# A nanobody against MazF, position by position

The target was the mRNA interferase MazF from Glycomyces: MSPEGSKSEQRLLKRGEVYMHTPTGKRVVVLSDDRFNAATHTGRVLVAPLGRRPGPSSVPCGDQDPVGGFVHVAELGQATVGSLADCACMLSGRTMEHLNRALVTLFDLPY

The starting binder was a 122-residue nanobody: EVQLVESGGGLVQAGGSLRLFCAASGFTTGVYIAAWLRQAPGKRREWVAMIDTPDIPLYADSVKDRFTISRDNAKNTVSLQMNSLKPEDTAIYFCAALEIGEFGSRKREIHWGQGTQVTVSS

Computed backbone of the complex, before any changes:
């Protein structure tokens, strides 16, 4: 078994990468940028889940993405680096730009 | 316990500049996305600028190239530099922050400041 998380400074997580979130079994997309990820003192990065159905503030993966589905930005949260396994792919720059715009919609939602 | 306190509003002539500040405190996670919104009299609140945790700014089209959002993580402040002000920028400006919790917790909370008035005279 790989010593996940024990060598976090040698495992650079990148914005747009898709990982398995081991505790939940869900695939997640890293939203935090490479600078934040490399300098994380808490050992945490920001992620959003990838699901099969649309939802509030969701962003569809496009033709340029290696996977299908929807990124559910409204469910973003912090995850430890050690909880993320096996980078499966990276989402396209176009999809990541759409994610930036979707973040704005979180402020438009009533609370 | 979370507090956002805006300052820097006031009266300014068209073409002038103002800098707004938002002092943030009381976050339990310490991780948040910050935004400025505004509301003109009789209008809906509208988004102005956002800065996320990687400090990447995003702007509404109406303020792009005139406004600059920035964050000072050491002082836990967010600012909005407003240049080339127009009468249509007149509004109450609100600082807002989306506190980001643990993944899977469904805990997302938006905190709002009290607002600061900006008035641009022609």
């Amino acid at each position: 078994m790989s010593p996940e998380g024990s060598k976090s400074e040698q495992r650079l997580l990148k914005r747009g990468e898709v990982y398995m979130h081991t505790p939940t079994g869900k695939r997640v997309v890293v939203l935090s940028d490479d600078r934040f990820n490399a300098a994380t003192h808490t050992g945490r990065v920001l992620v959003a889940p990838l699901g099969r159905r649309p939802g509030p503030s969701s962003v569809p993966c496009g033709d340029q993405d290696p996977v299908g589905g929807f990124v559910h930005v409204a469910e973003l949260g912090q995850a430890t680096v050690g909880s993320l396994a096996d980078c499966a792919c990276m989402l396209s720059g176009r999809t990541m730009e759409h994610l930036n715009r979707a973040l704005v919609t979180l402020f438009d939602l009533p609370y | 316990e979370v507090q956002l306190v805006e300052s820097g509003g006031g009266l300014v002539q068209a073409g002038g500049s103002l800098r707004l500040f938002c002092a943030a405190s009381g976050f339990t996670t310490g991780v948040y996305i910050a935004a400025w919104l505004r509301q003109a009299p009789g209008k809906r609140r509208e988004w102005v600028a956002m800065i996320d945790t990687p400090d990447i700014p995003l702007y509404a089209d109406s303020v792009k190239d005139r406004f600059t959002i920035s964050r000072d993580n050491a002082k836990n402040t967010v600012s909005l530099q407003m240049n080339s002000l127009k009468p249509e920028d007149t509004a109450i400006y609100f600082c807002a922050a989306l506190e980001i919790g643990e993944f899977g917790s469904r805990k997302r909370e938006i905190h709002w400041g009290q607002g600061t008035q900006v008035t641009v005279s022609s």

The site had two main parts. On a target helix, Leu103, Val104, Leu106 and Phe107 offered a hydrophobic surface, with Phe107 surrounded by side chains from all three of the nanobody's CDR loops. Nearby, CDR3 lay against the target's strands and hydrogen-bonded to its Gln78, while CDR2 reached toward a target loop at Asp33.

Residues are numbered sequentially along each chain, without an antibody numbering scheme. All structures and outcomes here are computed predictions, plausible but untested by experiment. Each round was compared with the best design up to that point, the baseline.

## CDR3 along the strand and helix

In round 1, following G101P, the target was predicted to be bound about as well as by the starting design. Binder Gly101 made a backbone-to-backbone hydrogen bond with target Gln78, and proline kept it. The loop apparently accommodated the stiffer residue without profiting from it, so glycine stayed.

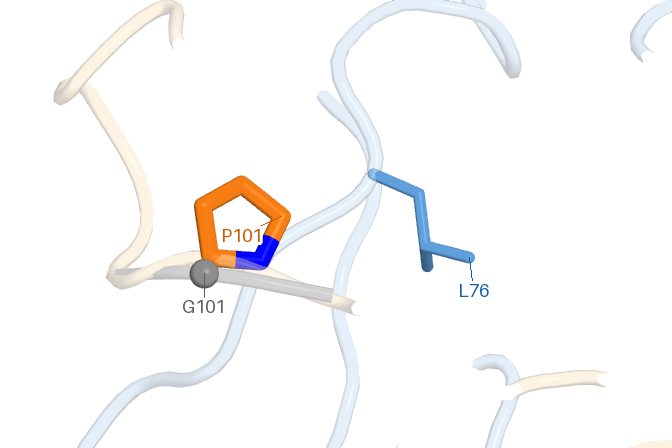
G101P beside target Leu76, with the old side chain in gray, the new one in orange and the target's residues in blue. In every panel, a dashed line is a polar contact in that particular model; some don't hold up in repeat predictions, and the text doesn't count them.

Round 2 altered the binder by L98R, and its predicted grip tightened. Binder Leu98 had rested against target Leu106 and Phe107, whereas arginine hydrogen-bonded to the backbone of Leu106. Carbonyls near the end of a helix often lack partners, which may explain why a long hydrogen-bond donor suited this spot. Binder Ile33 and Trp47 also picked up target Leu106 and Leu109, respectively, although CDR3 lost its packing against target Leu46 and Ala74. L98R was carried forward.

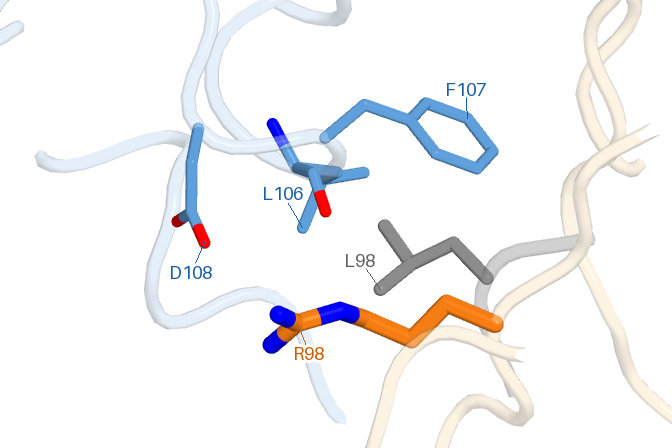
L98R with target Leu106, Phe107 and Asp108.

## CDR2 and CDR1 at the rim

In round 3, I56F/L58D produced far looser predicted binding than the baseline and was dropped. Binder Ile56 had only grazed target Arg15, while Leu58 lay against target Asn100 and Arg101. The variant could not be placed reliably on the target, so its contacts are unknown. The larger ring, the new charge or both could have been responsible.

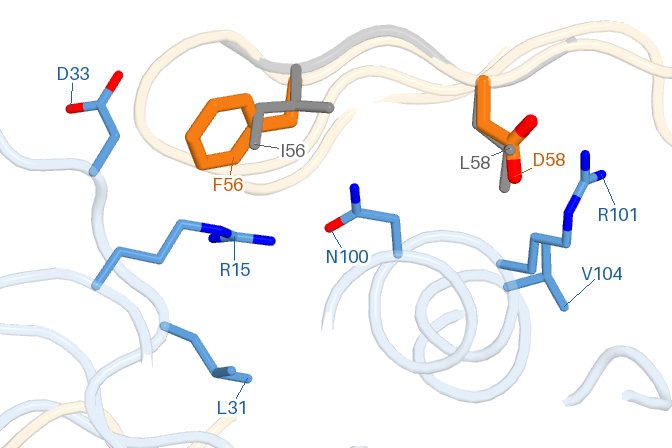
I56F/L58D laid onto the earlier design's pose, with target Arg15, Asp33, Asn100 and Arg101.

Carrying V31M in round 4, the binder was expected to attach with about equal firmness. Methionine kept valine's contacts with target Leu46 and Gln78 and extended to Phe36, but the salt bridge between binder Asp55 and target Arg35 disappeared. Gain and loss may have cancelled, and valine remained.

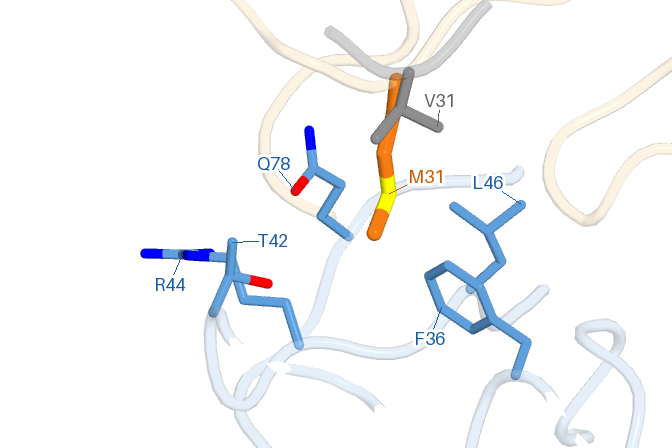
V31M among target Phe36, Leu46 and Gln78.

## Hydrophobic patches on the strands and helix

After F103L in round 5, the target was modelled as bound about as well as by the baseline. Binder Phe103 had spread across target His21, Val28, Val47, Ala48, Pro49 and Gly77. Leucine reached only His21, Val47 and Gly77, but preserved the backbone hydrogen bond with target Gln78. A smaller hydrophobic side chain therefore seemed sufficient, though the baseline kept phenylalanine.

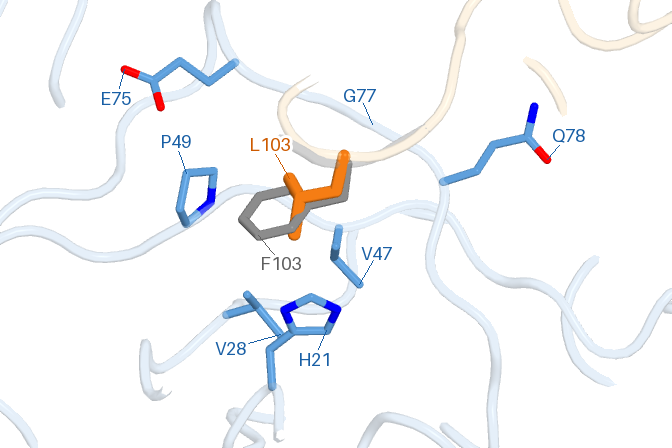
F103L with target His21, Val28, Val47, Pro49, Gly77 and Gln78.

Round 6 introduced I110F, which greatly loosened the predicted grip and was discarded. Both side chains touched target Phe107. Elsewhere, binder Asp55 lost its salt bridge, but that had also happened in round 4 without a net penalty. The contacts thus do not explain the drop; possibly a rigid ring fitted poorly in the crowded space around target Phe107.

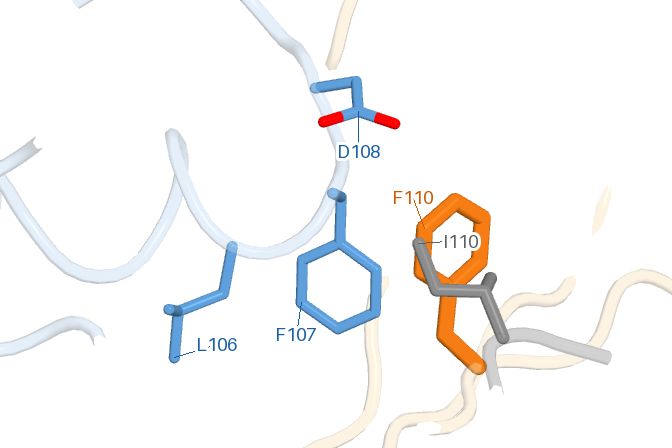
I110F next to target Leu106, Phe107 and Asp108.

In round 7, T53W gave weaker computed binding than the baseline and was not kept. Tryptophan met the same target residues as threonine, Phe36 and Leu46, so its bulk found no new partner. Meanwhile, binder Arg98 exchanged its hydrogen bond to target Leu106 for one to the backbone of target Ala74, and binder Ile33 also lost Leu106. This suggests that the large ring shifted how the nanobody sat on the helix.

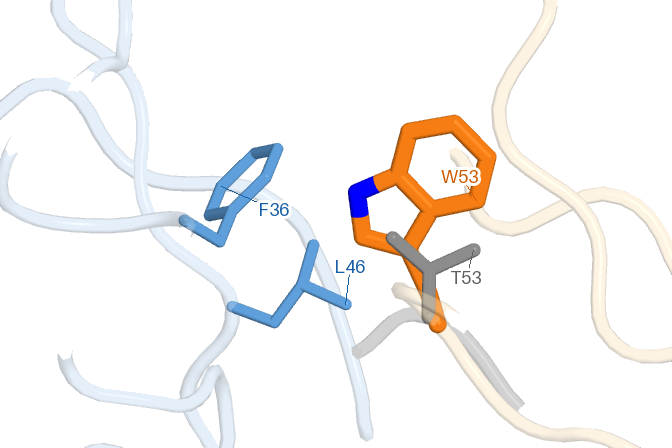
T53W with target Phe36 and Leu46.

With F103R in round 8, the binder was predicted to attach far less firmly, and the baseline stood. No dependable bound arrangement emerged. Since leucine had been tolerated here, loss of the aromatic ring was an unlikely cause. More probably, arginine's charge was costly to bury in the largely nonpolar patch around target Val28, Val47 and Pro49.

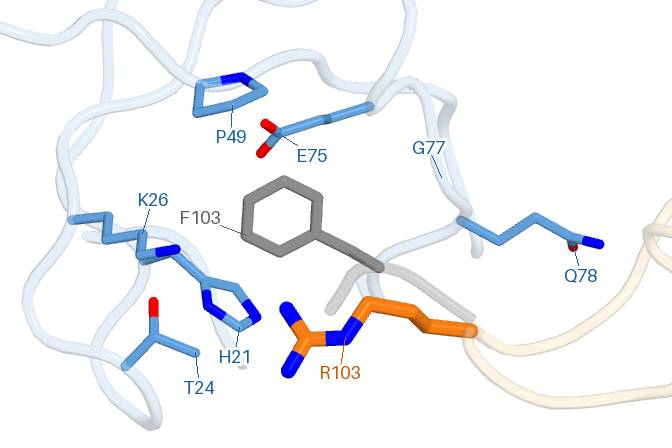
F103R laid onto the earlier design's pose, with target His21, Lys26, Pro49, Glu75 and Gln78.

## The CDR2 backbone

Following P57T in round 9, the target was predicted to be bound better than by the baseline. Neither proline nor threonine made a lasting contact with it. The difference appeared further along CDR2, where Thr53 now touched target Ser32 and hydrogen-bonded to both the backbone and side chain of target Asp33, while binder Pro54 let go of that aspartate. Removing proline's constraint plausibly allowed the loop to settle differently. P57T joined L98R in the baseline.

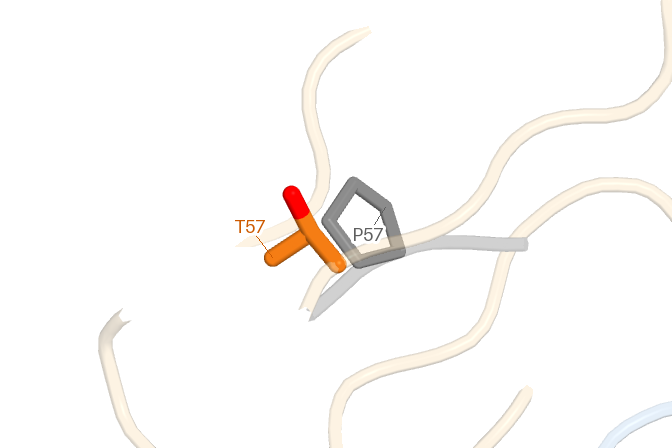
P57T, with no target residue close enough to be drawn.

## Around target Phe107

Round 10 changed the binder by I33F, and its modelled hold became far weaker. Binder Ile33 had sat directly against target Phe107, and the variant had no trustworthy placement. As in round 6, an aromatic ring may have been too much for a space that suited isoleucine. The change was left behind.

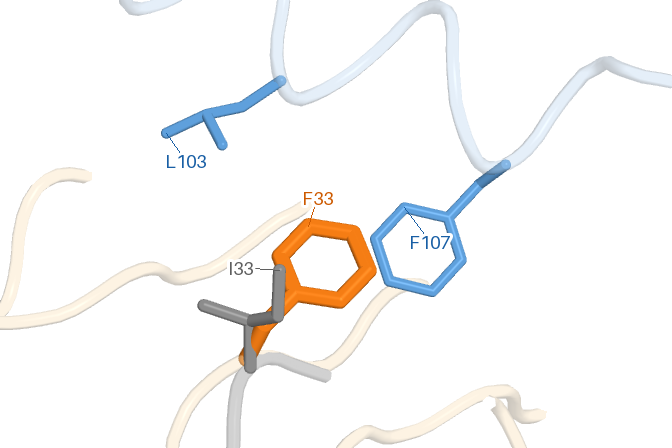
I33F laid onto the earlier design's pose, with target Leu103 and Phe107.

In round 11, A96W produced much looser predicted binding than the baseline. Tryptophan touched target Phe107, as alanine had, but binder Ile33 and Ile110 both lost that ring. The large side chain seems to have pushed its neighbours off their shared partner, and new contacts with target Leu46, Ala74 and Leu76 did not compensate. Alanine was retained.

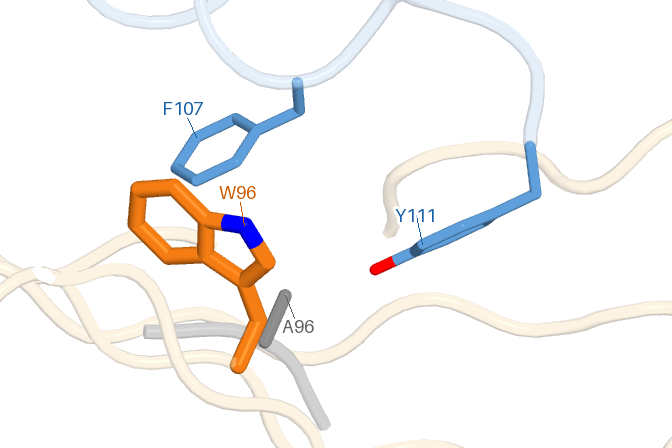
A96W with target Phe107 and Tyr111.

## The edges of the strand and helix

Carrying T29S in round 12, the binder was expected to attach less firmly, so threonine stayed. Both residues merely brushed target Gln78, and binder Arg98 actually gained packing against target Leu106 and Phe107. These contacts offer no explanation for the loss.

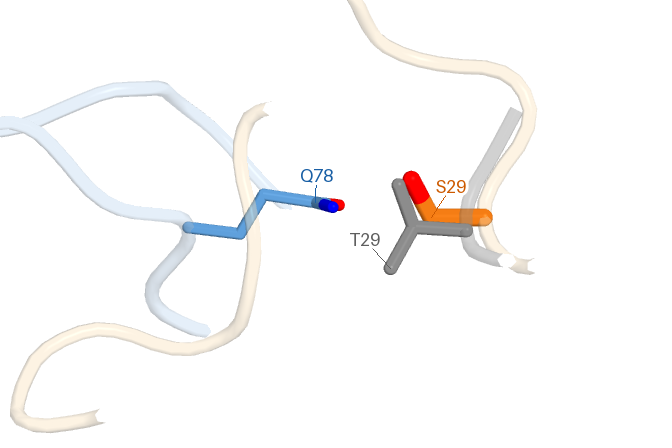
T29S near target Gln78.

After L58Y/R98K in round 13, the target was predicted to be bound less well than by the baseline. Tyrosine kept leucine's contact with target Asn100 and added Val104. Lysine lay against target Phe107, whereas arginine in this baseline only skimmed Leu106 and Phe107. Binder Thr53 also lost the contacts with target Ser32 and Asp33 that had appeared in round 9. That may account for the decline, but neither change can be singled out, and neither was kept.

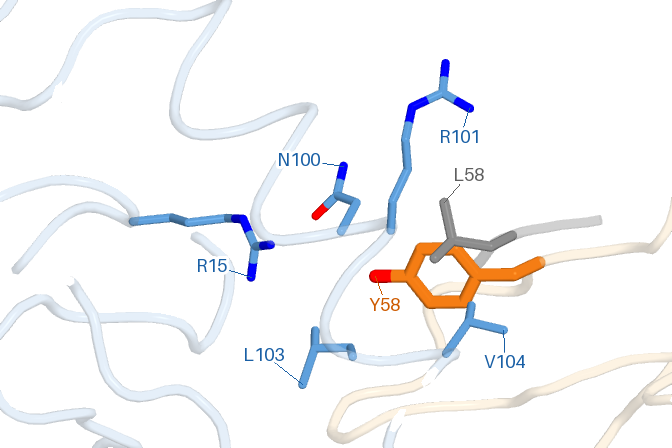
L58Y with target Asn100, Arg101 and Val104.

## CDR2 and the surface around target Asp33

Round 14 altered the binder by D55S/G101P, leaving its predicted grip about as it was. Binder Asp55 had been in a mixed environment, forming a salt bridge with target Arg35 while lying close to the like charge of target Asp33. Serine gave up both attraction and repulsion, perhaps an even trade, and kept the backbone hydrogen bond to Asp33. Proline again preserved the bond with target Gln78. The baseline was unchanged.

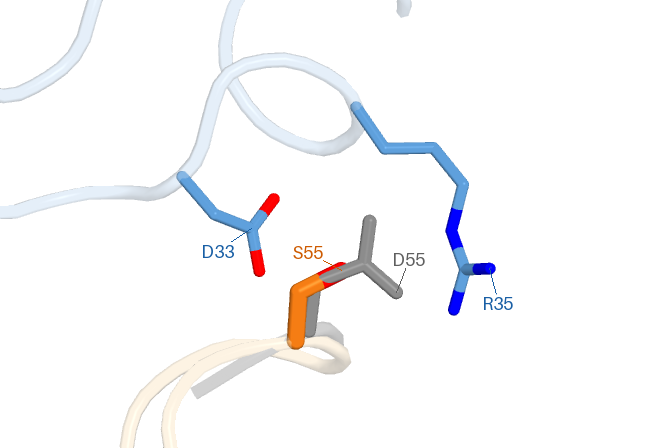
D55S with target Asp33 and Arg35.

In round 15, D52L/D55R yielded tighter computed binding than the baseline. Binder Asp52 had made only glancing contact with target Leu31, Leu46 and Leu103, a greasy setting for a carboxylate. Leucine nestled against target Leu46 and Leu76. Binder Arg55 still touched target Asp33 and Arg35, but lost the salt bridge and backbone hydrogen bond, and now faced a like charge in Arg35.

The rest of CDR2 adjusted too: Ile56 took over the contact with target Ser32 from Thr53, and the backbone of Thr57 hydrogen-bonded to target Asn100. Better hydrophobic packing is a plausible explanation, although the result belongs to the pair. Both changes were carried forward.

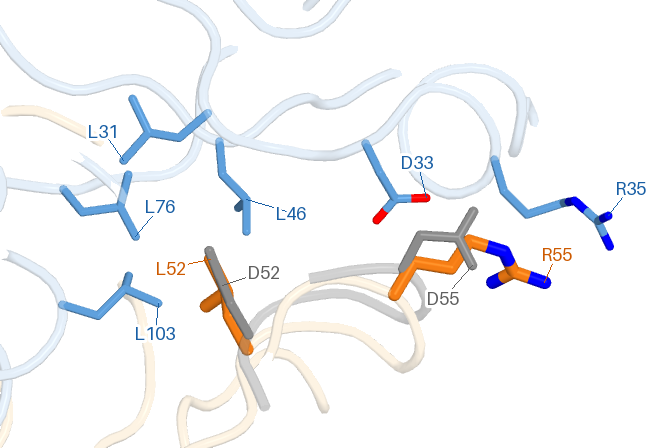
D52L/D55R among target Leu31, Asp33, Arg35, Leu46, Leu76 and Leu103.

With R55S in round 16, the binder was predicted to attach about as firmly, so arginine remained. Serine kept the contact with target Asp33 and shed both the packing and the charge conflict with target Arg35. Arginine thus appeared dispensable. Together with round 14, this points to binder Leu52 as the likelier source of the previous gain, though D52L was never tried alone.

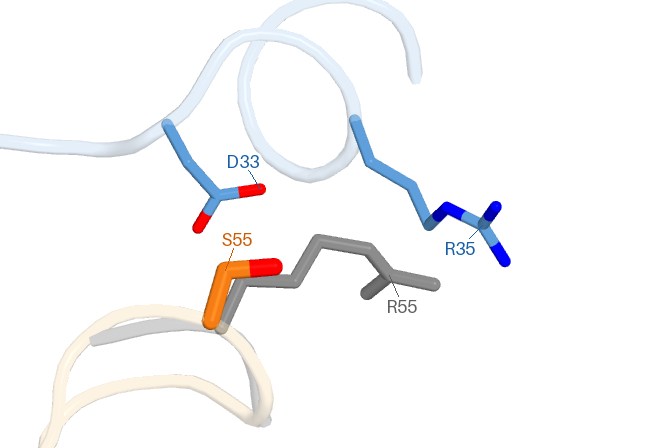
R55S with target Asp33 and Arg35.

## The whole interface

The best design carried D52L/D55R/P57T/L98R and was predicted to bind far better than the start, with a confidently modelled interface.

Its sequence was: EVQLVESGGGLVQAGGSLRLFCAASGFTTGVYIAAWLRQAPGKRREWVAMILTPRITLYADSVKDRFTISRDNAKNTVSLQMNSLKPEDTAIYFCAAREIGEFGSRKREIHWGQGTQVTVSS

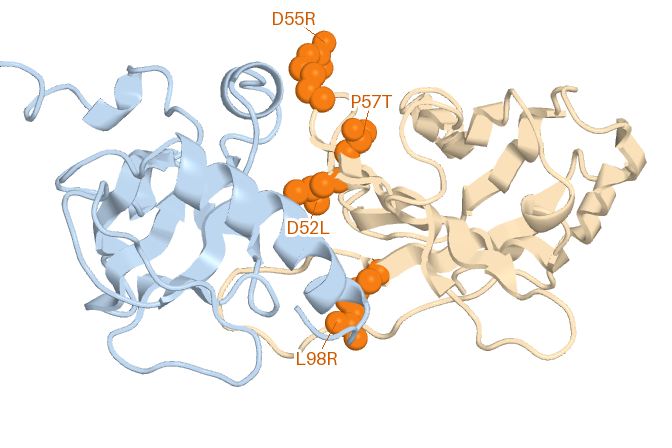
The whole final complex, with the target in pale blue, the binder in pale orange and the side chains that differ from the start as orange spheres.

The predictions favor a binder that surrounds target Phe107 with small or aliphatic side chains, here Ile33, Ala35, Met50, Ala96 and Ile110. Aromatic replacements at binder positions 33, 96 and 110 were all heavily penalized and are best avoided. Beside this cluster, they favor arginine over leucine at position 98, which in the final model reached the backbone of target Leu106 and formed a salt bridge with target Asp108.

On the strand side, the favored arrangement has CDR3 backbone hydrogen bonds to target Gln78 and a hydrophobic residue at binder position 103, where phenylalanine or leucine served and arginine did not. In CDR2, the predictions favor threonine over proline at 57, threonine over tryptophan at 53, and probably leucine at 52 against the target's leucines. They also prefer threonine to serine at binder position 29, and give no reason to replace binder Leu58. Binder positions 31, 55 and 101 tolerated the alternatives tried. Overall, predicted binding favors side chains that match the local size and polarity, with little reward for bulk alone.